Client: The target is a SnoaL-like domain-containing protein from Nocardioides.

Its sequence is: MAETVQLLTTYAESIATRDWTRLRAVLADTTVVTLLHTGEQYDADGFVAFNRDYDGGWVFTADEVVDGGERGVLRAHVELEGETFHVATFASLDATSDRLTDLVEVWTEAVSPHPARG

The starting nanobody is: QVQLQESGGGLVQAGGSLRLSCAASGRTSGIGIVGWFRQAPGKEREFVAAISWSSGSTNYADSVKGRFTISRDNAKNTVYLQMNSLKPEDTAVYYCAAAHEFRGVFGFRYWGQGTQVTVSS

Structure prediction before any mutation:
Amino acid sequence: MAETVQLLTTYAESIATRDWTRLRAVLADTTVVTLLHTGEQYDADGFVAFNRDYDGGWVFTADEVVDGGERGVLRAHVELEGETFHVATFASLDATSDRLTDLVEVWTEAVSPHPARG
Amino acid sequence: QVQLQESGGGLVQAGGSLRLSCAASGRTSGIGIVGWFRQAPGKEREFVAAISWSSGSTNYADSVKGRFTISRDNAKNTVYLQMNSLKPEDTAVYYCAAAHEFRGVFGFRYWGQGTQVTVSS
């Protein structure tokens, strides 16, 4: 069985290289991807299309993959035109397909430190 | 890196129309959303309308729906706010704002200097 860490590593590499066929291959057919910060949900094909159709010169970089056994977390960031966006992506192993399922993502933008803390 | 310049403000009688323009310059690639805000004296700045640069989707405050239309001209790097059926309560300084956006996350970081709209009864 493929480990969740290995699948999340492939997931991150696929996005970083814009390899949408490879991205689709690591997602279970029944997966739902939830963007926690907006409440939006996608099925596997929809999530691949969402990523593929996102324009611009954005650069995706994986920062770490946390091994939780059957559930793992990818921490990554995107650079776009001098701004940085951070993500935590939670995913589970679907043992039936050996693919990722039950994805939850939370994104934020990088902001300056709170002005009252110095 | 992104400069925004509003124009088209002025004095107009109630029931009249104005068209505001917001011209963007500098490093405008990667701007994902442009919006209009307004601030009347002694009040908090409030959202008026926004347009997604990529999809063209629009969103409006309830107070202006049906009266105001936001649009963009890709060739001129310009966003417009067509304001019809103006009311005295629309009197404010109108600000253009822009943001980079990714995965629905954005913060308006670029702001123009504002243009005054005054609606007389």
């Amino acid at each position: 069985m493929a480990e969740t860490v290995q699948l999340l590593t492939t997931y991150a590499e696929s996005i970083a290289t814009r390899d949408w066929t490879r991205l689709r291959a690591v997602l279970a057919d029944t997966t739902v991807v939830t963007l926690l910060h907006t409440g939006e949900q996608y099925d596997a094909d929809g999530f691949v299309a969402f990523n593929r159709d996102y324009d611009g010169g954005w650069v995706f970089t994986a920062d770490e993959v946390v091994d939780g056994g059957e559930r793992g977390v990818l921490r990554a960031h995107v650079e776009l035109e001098g701004e940085t966006f951070h993500v935590a992506t939670f995913a589970s192993l679907d043992a039936t397909s050996d693919r990722l399922t039950d994805l939850v993502e939370v994104w934020t933008e990088a902001v300056s430190p709170h002005p009252a803390r110095g | 890196q992104v400069q925004l310049q509003e124009s088209g403000g002025g004095l107009v009688q109630a029931g009249g129309s104005l068209r505001l323009s917001c011209a963007a310059s500098g490093r405008t690639s990667g701007i994902g959303i442009v919006g209009w805000f307004r601030q009347a004296p002694g009040k908090e700045r409030e959202f008026v309308a926004a347009i997604s640069w990529s999809s063209g989707s629009t969103n409006y405050a309830d107070s202006v729906k049906g009266r105001f239309t936001i649009s963009r001209d890709n060739a001129k790097n310009t966003v417009y706010l067509q304001m019809n059926s103006l009311k005295p309560e629309d009197t404010a300084v109108y600000y253009c704002a822009a943001a980079h956006e990714f995965r629905g996350v954005f913060g308006f970081r670029y702001w123009g200097q504002g243009t005054q709209v005054t609606v007389s009864s």

Consultant: All the structures and binding outcomes we discuss are computed predictions, not laboratory measurements.

Client: The first step is R103K in CDR3, numbering sequentially along each chain. The binder's Arg103 lies against target Phe50 and Trp107, hydrogen-bonds to Asn51, and makes backbone hydrogen bonds to His37 and Tyr54. Would the substitution disrupt binding?

Consultant: No, it enhances predicted binding, and this becomes the working design. Lys103 keeps all those contacts, and both it and binder Glu101 now rest against target Tyr54, though binder Arg109 loses a hydrogen bond to the backbone of target Ala110. Lysine's slimmer tip may fit better among the aromatic rings while keeping the positive charge.

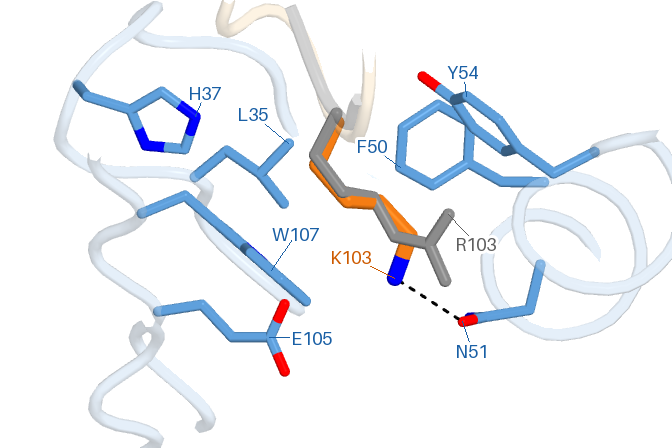
R103K, with the old side chain in gray, the new one in orange, and target residues including Phe50, Asn51, Tyr54 and Trp107 in blue. Here and below, any dashes link polar atoms that lie close in one sampled model; a bond that most other predictions lack is treated as absent in the text.

Client: Binder Glu101 also hydrogen-bonds to target Tyr54, and its neighbor Phe102 nestles among target Tyr54, Trp58, Val78, Phe85 and Trp107. Any binding benefit from E101G with F102M?

Consultant: None. The pair is a severe predicted liability and is dropped. The binder cannot be placed reliably on the target. Methionine may be a poor stand-in for a flat ring in that aromatic pocket, and glycine may loosen the loop, but the two effects cannot be separated.

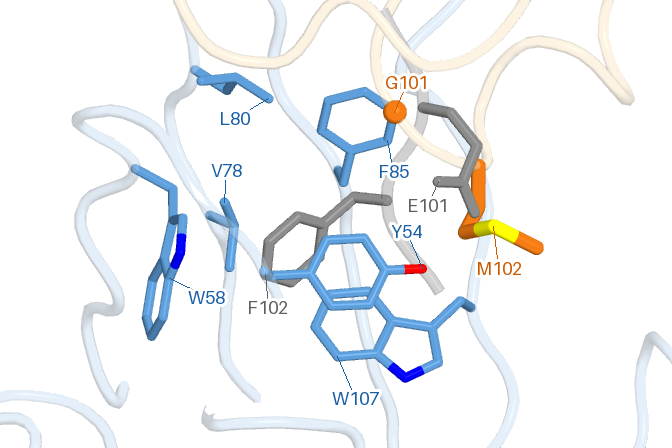
E101G and F102M, laid onto the earlier design's pose, with target Tyr54, Trp58, Phe85 and Trp107.

Client: Binder Val105 touches target Phe85, Trp107, Thr108 and Glu109, and binder Gly107 makes a backbone hydrogen bond to that glutamate. Would V105S with G107N be a gain or a loss?

Consultant: Neither one, as modelled, so the working design stays. Ser105 gives up target Phe85, keeps Trp107 and Thr108, and hydrogen-bonds to the Glu109 backbone, while binder Asn107 simply leans on Glu109. Binder Ser29 and Tyr110 gain hydrogen bonds to target Glu81 and Glu83, respectively. The new polar contacts may offset the lost packing.

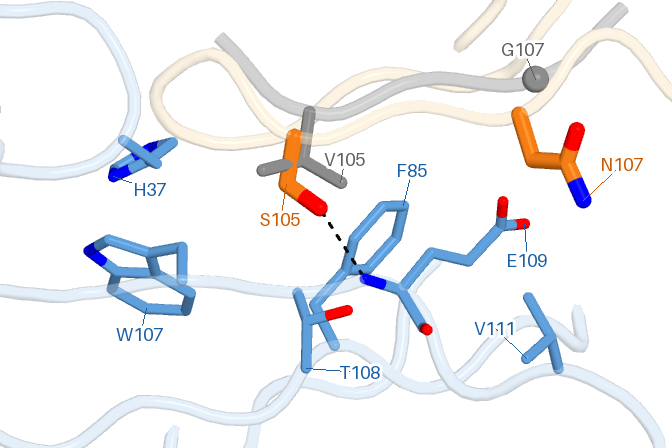
V105S and G107N beside target Phe85, Trp107, Thr108 and Glu109.

Client: In CDR1, Ser29 only grazes target Gly56 and Glu81. What would you expect from S29T?

Consultant: Expect roughly unchanged binding, so serine stays. Thr29 grazes the same two residues, and binder Arg109 regains its bond to the backbone of target Ala110. An extra methyl group probably finds little to press against at this margin.

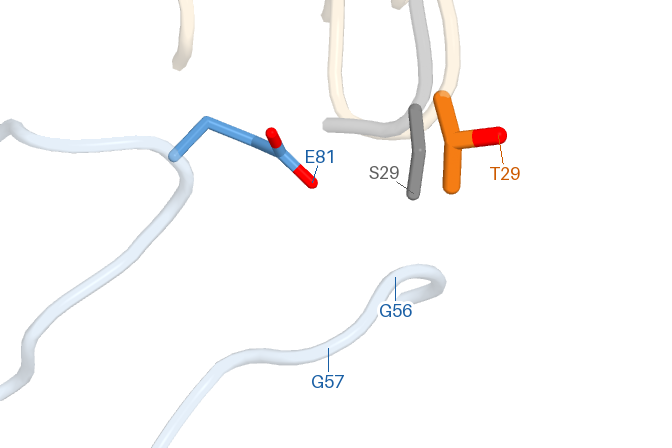
S29T near target Gly56, Gly57 and Glu81.

Client: Next is G30S with F102I. Binder Gly30 just brushes target Leu80, while Phe102 fills the target's aromatic pocket. Would these disrupt binding?

Consultant: Yes, predicted binding is badly disrupted, and neither is kept. No dependable bound arrangement emerges. Isoleucine is hydrophobic but branched and ringless, which suggests that greasiness alone does not satisfy the pocket, although Ser30 could contribute.

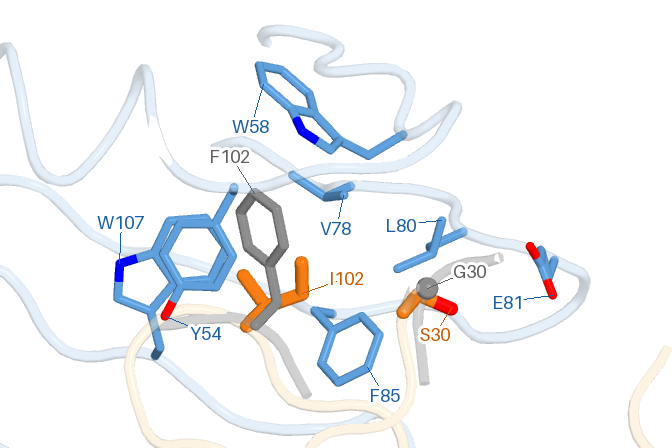
F102I and G30S with target Tyr54, Trp58, Leu80, Phe85 and Trp107.

Client: Any benefit from F102P alone, replacing the binder ring that meets target Tyr54, Trp58 and their pocket neighbors?

Consultant: None. It is a large computed loss, so Phe102 stays. The variant has no convincing placement, and here a single substitution is responsible. Proline removes the aromatic surface and constrains the backbone, and either change could unseat the loop.

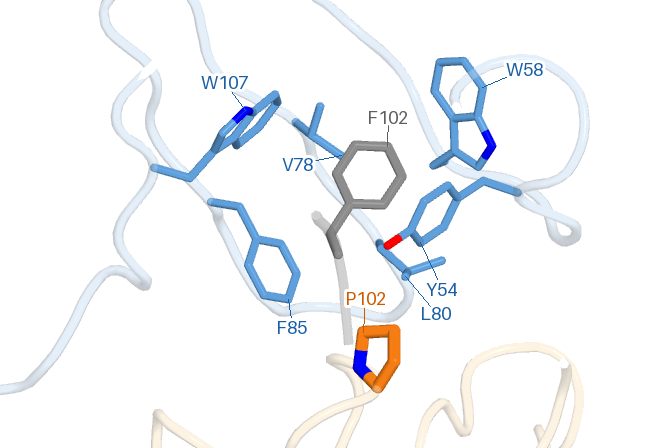
F102P, laid onto the earlier design's pose, among target Tyr54, Trp58, Val78, Phe85 and Trp107.

Client: Binder Gly30 skims target Leu80, while Lys103 lies against the target's Phe50, Tyr54 and Trp107 and bonds to Asn51. Would G30V with K103T be a gain or a loss?

Consultant: A heavy predicted loss, and both are discarded. The complex is too uncertain to read contacts from. Short, branched threonine probably cannot match lysine's reach along the rings to Asn51, but valine in place of glycine could also distort CDR1.

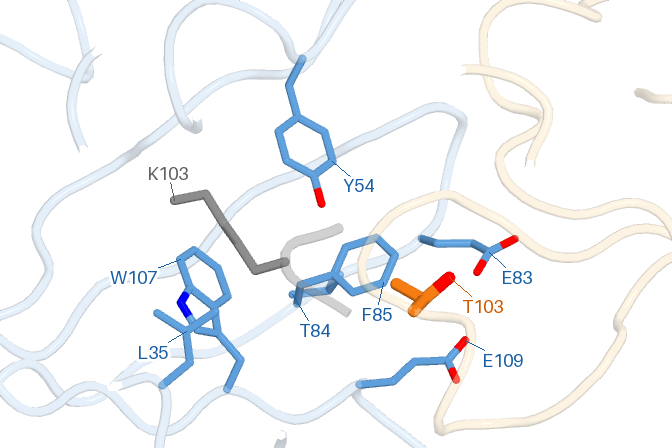
K103T, laid onto the earlier design's pose, with target Leu35, Tyr54, Phe85 and Trp107.

Client: What would you expect from G30E with F102T, again changing the binder's glycine near target Leu80 and its ring in the pocket?

Consultant: Expect much weaker binding, likely, so the working design is unchanged. Again there is no trustworthy docking. Small, polar threonine would leave much of the pocket empty. Every substitution at binder position 30 has come with one at 102 or 103, so its own effect is unknown.

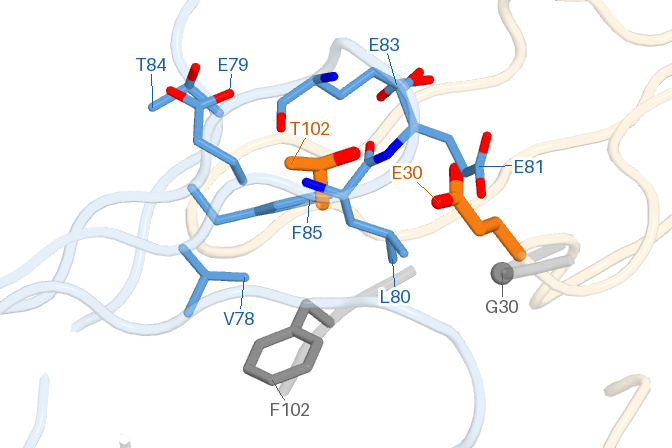
F102T and G30E, laid onto the earlier design's pose, with target Val78, Leu80, Glu81 and Phe85.

Client: Binder His100 sits against target Glu81 and Glu83, and Gly107 has its backbone bond to target Glu109. Would H100V with G107V disrupt binding?

Consultant: No, the pair enhances modelled binding and joins Lys103 in the working design. Val100 keeps both glutamate contacts and adds target Leu80 and Phe85. Val107 trades the backbone bond for packing against target Glu83 and Glu109. Target Glu81 loses its salt bridge with binder Arg27 but gains hydrogen bonds from binder Thr28 and Arg109, and that last residue also meets target Gly82. Better nonpolar coverage of these strands is a plausible reason, though neither valine can be credited alone.

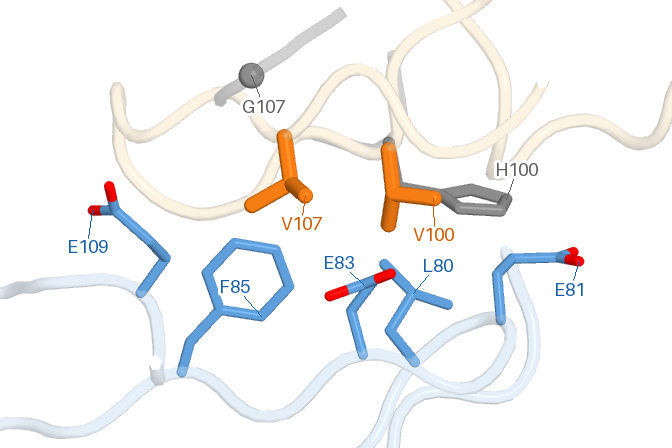
H100V and G107V with target Leu80, Glu81, Glu83, Phe85 and Glu109.

Client: Binder Arg109 now forms a salt bridge with target Glu83, touches Gly82 and bonds to the Glu81 backbone. Binder Ser29 hardly reaches target Asp55 and Gly56. Any benefit from S29N with R109Y?

Consultant: None. It is a predicted liability and is set aside. Tyr109 makes no lasting contact, Asn29 only brushes target Glu81, and binder Thr28 loses its bond to that residue. Removing a positive charge beside two glutamates seems the likelier cause, but this step does not isolate it.

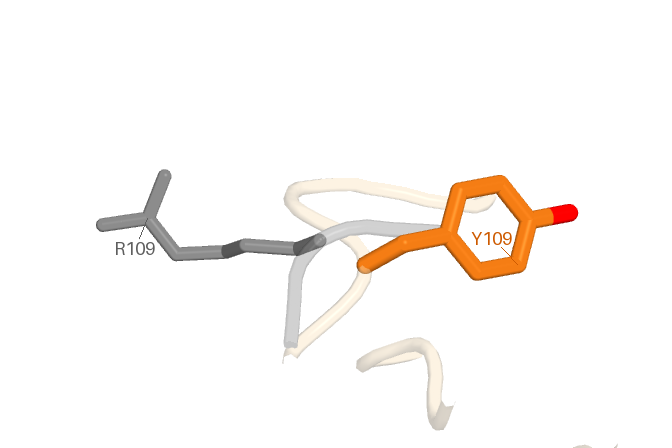
R109Y, with the old binder laid onto the new pose and no target residue near enough to draw.

Client: Binder Val100 touches target Leu80, Glu81, Glu83 and Phe85, and Phe102 now reaches Leu80 from its pocket. Would V100L with F102W be a gain or a loss?

Consultant: Neither one in the predictions, so they are not carried forward. Leu100 loses target Phe85, and Trp102 loses Leu80 but keeps the five other pocket contacts. The pocket apparently has room for a larger aromatic side chain.

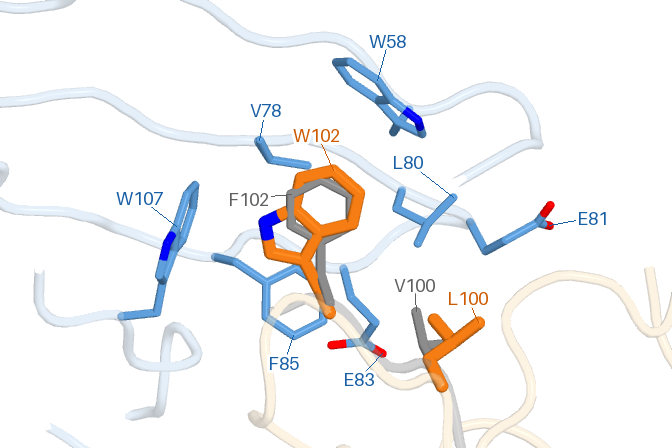
F102W and V100L with target Trp58, Val78, Leu80, Phe85 and Trp107.

Client: What would you expect from F102Y alone, adding a hydroxyl to the binder ring that touches the pocket and target Leu80?

Consultant: Expect about the same binding, so phenylalanine remains. Tyr102 contacts target Tyr54, Trp58, Val78, Phe85 and Trp107, missing only Leu80. The ring seems to be what matters, with the hydroxyl adding no evident bond.

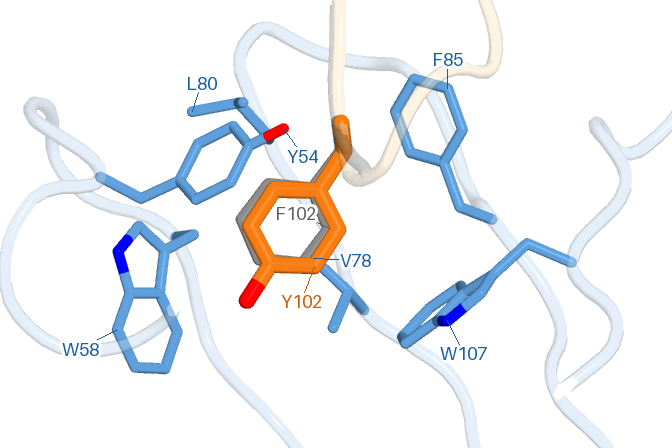
F102Y among target Tyr54, Trp58, Val78, Leu80, Phe85 and Trp107.

Client: Binder Lys103 runs past the target's rings to Asn51, and Arg109 pairs with target Glu83. Would K103L with R109I disrupt binding?

Consultant: Yes, computed binding is severely disrupted, so both basic residues stay. No credible complex is predicted. These substitutions remove two positive charges and their hydrogen-bonding tips from a loop facing an acidic target, which may explain the loss, though each one's share is unclear.

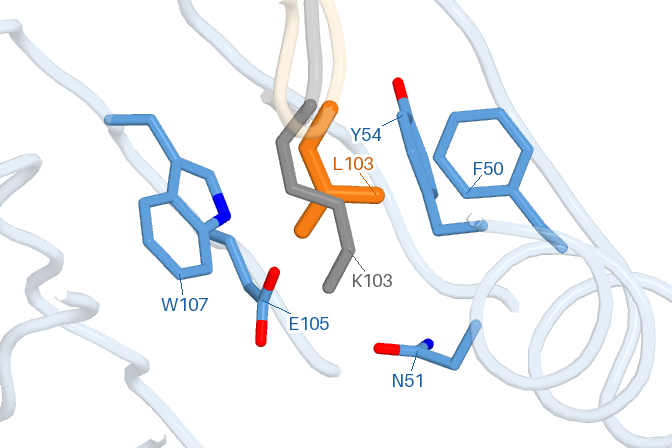
K103L with target Phe50, Asn51, Tyr54, Glu105 and Trp107.

Client: Back in CDR1, Ser29 lightly touches target Asp55 and Gly56, and Ile31 rests on target Glu81. Any benefit from S29V with I31N?

Consultant: Yes, a predicted benefit, and both enter the working design. Val29 has no persistent contact, and Asn31 merely grazes target Asp53. Target Glu81 recovers its salt bridge with binder Arg27 and loses its bond to binder Thr28. The loop may settle differently, but the new residues' own contacts do not explain the gain.

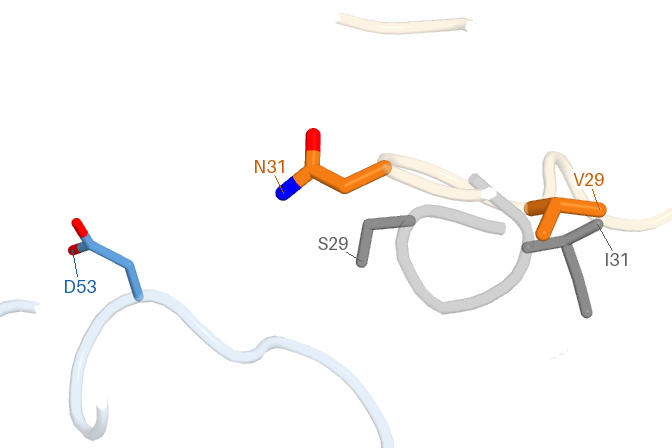
I31N and S29V, with the old binder laid onto the new pose, near target Asp53.

Client: With binder Asn31 only grazing target Asp53, would N31R be a gain or a loss?

Consultant: Neither one, by prediction, so asparagine stays. Arg31 makes glancing contact with target Asp53 and Asp55 but forms no salt bridge. Opposite charges this loosely associated probably add little.

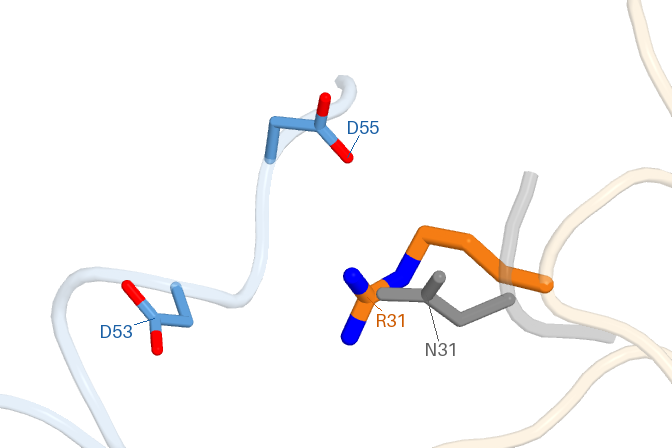
N31R near target Asp53 and Asp55.

Client: What would you expect from N31I with V100N? Binder Asn31 lies near target Asp53, and Val100 covers target Leu80, Glu81, Glu83 and Phe85.

Consultant: Expect weaker binding, likely, so neither is adopted. Ile31 finds no stable partner, and Asn100 holds only target Glu83, with a hydrogen bond. Binder Val107 loses target Glu83 and Phe85, and Arg109 loses its bond to target Glu81, which binder Val29 now touches. A polar residue at 100 probably suits the Leu80 and Phe85 patch poorly, although restoring Ile31 may also cost something.

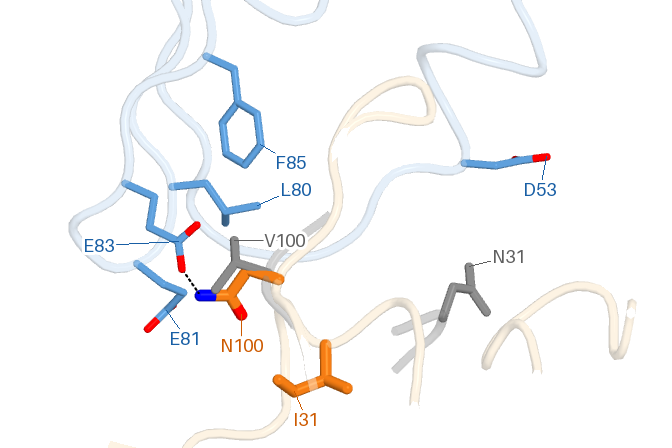
V100N and N31I with target Asp53, Leu80, Glu81, Glu83 and Phe85.

Client: Which design is best overall?

Consultant: The one carrying S29V, I31N, H100V, R103K and G107V. Its predicted binding is far better than the starting nanobody's, with moderate confidence in the modelled interface.

Its sequence is: QVQLQESGGGLVQAGGSLRLSCAASGRTVGNGIVGWFRQAPGKEREFVAAISWSSGSTNYADSVKGRFTISRDNAKNTVYLQMNSLKPEDTAVYYCAAAVEFKGVFVFRYWGQGTQVTVSS

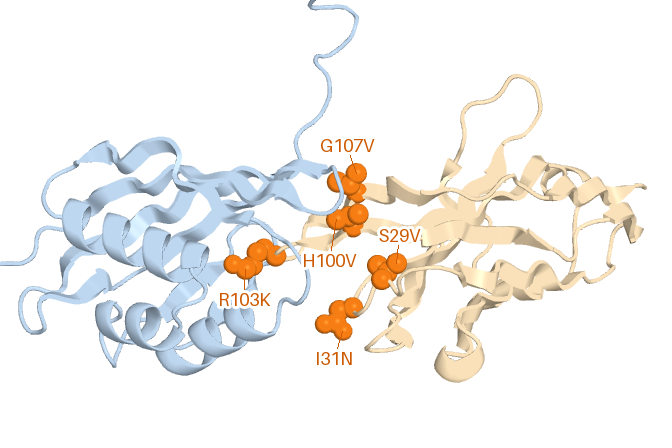
The whole final complex, with the target pale blue, the binder pale orange, and side chains that differ from the start as orange spheres.

Client: So what does this target want from a binder?

Consultant: The predictions favor an interface carried by CDR3, with an aromatic residue at binder position 102 in the pocket of target Tyr54, Trp58, Val78, Phe85 and Trp107. Phenylalanine and tyrosine both serve, as does tryptophan alongside Leu100. At binder 103 they favor a long, positive side chain reaching target Asn51, with lysine ahead of arginine.

Around that core, they favor valines at binder 100 and 107, as a pair, near target Phe85, and arginine at 109 facing target Glu83. Binder 105 looks more forgiving, accepting serine alongside Asn107. In CDR1, Val29 and Asn31 are favored together for unclear reasons, with Arg27 paired to target Glu81.

The predictions argue against nonaromatic residues at binder 102, threonine or leucine at 103, asparagine at 100, and removing the charge at 109. Of those warnings, only proline at 102 rests on a single substitution, and the rest are inferred from paired changes.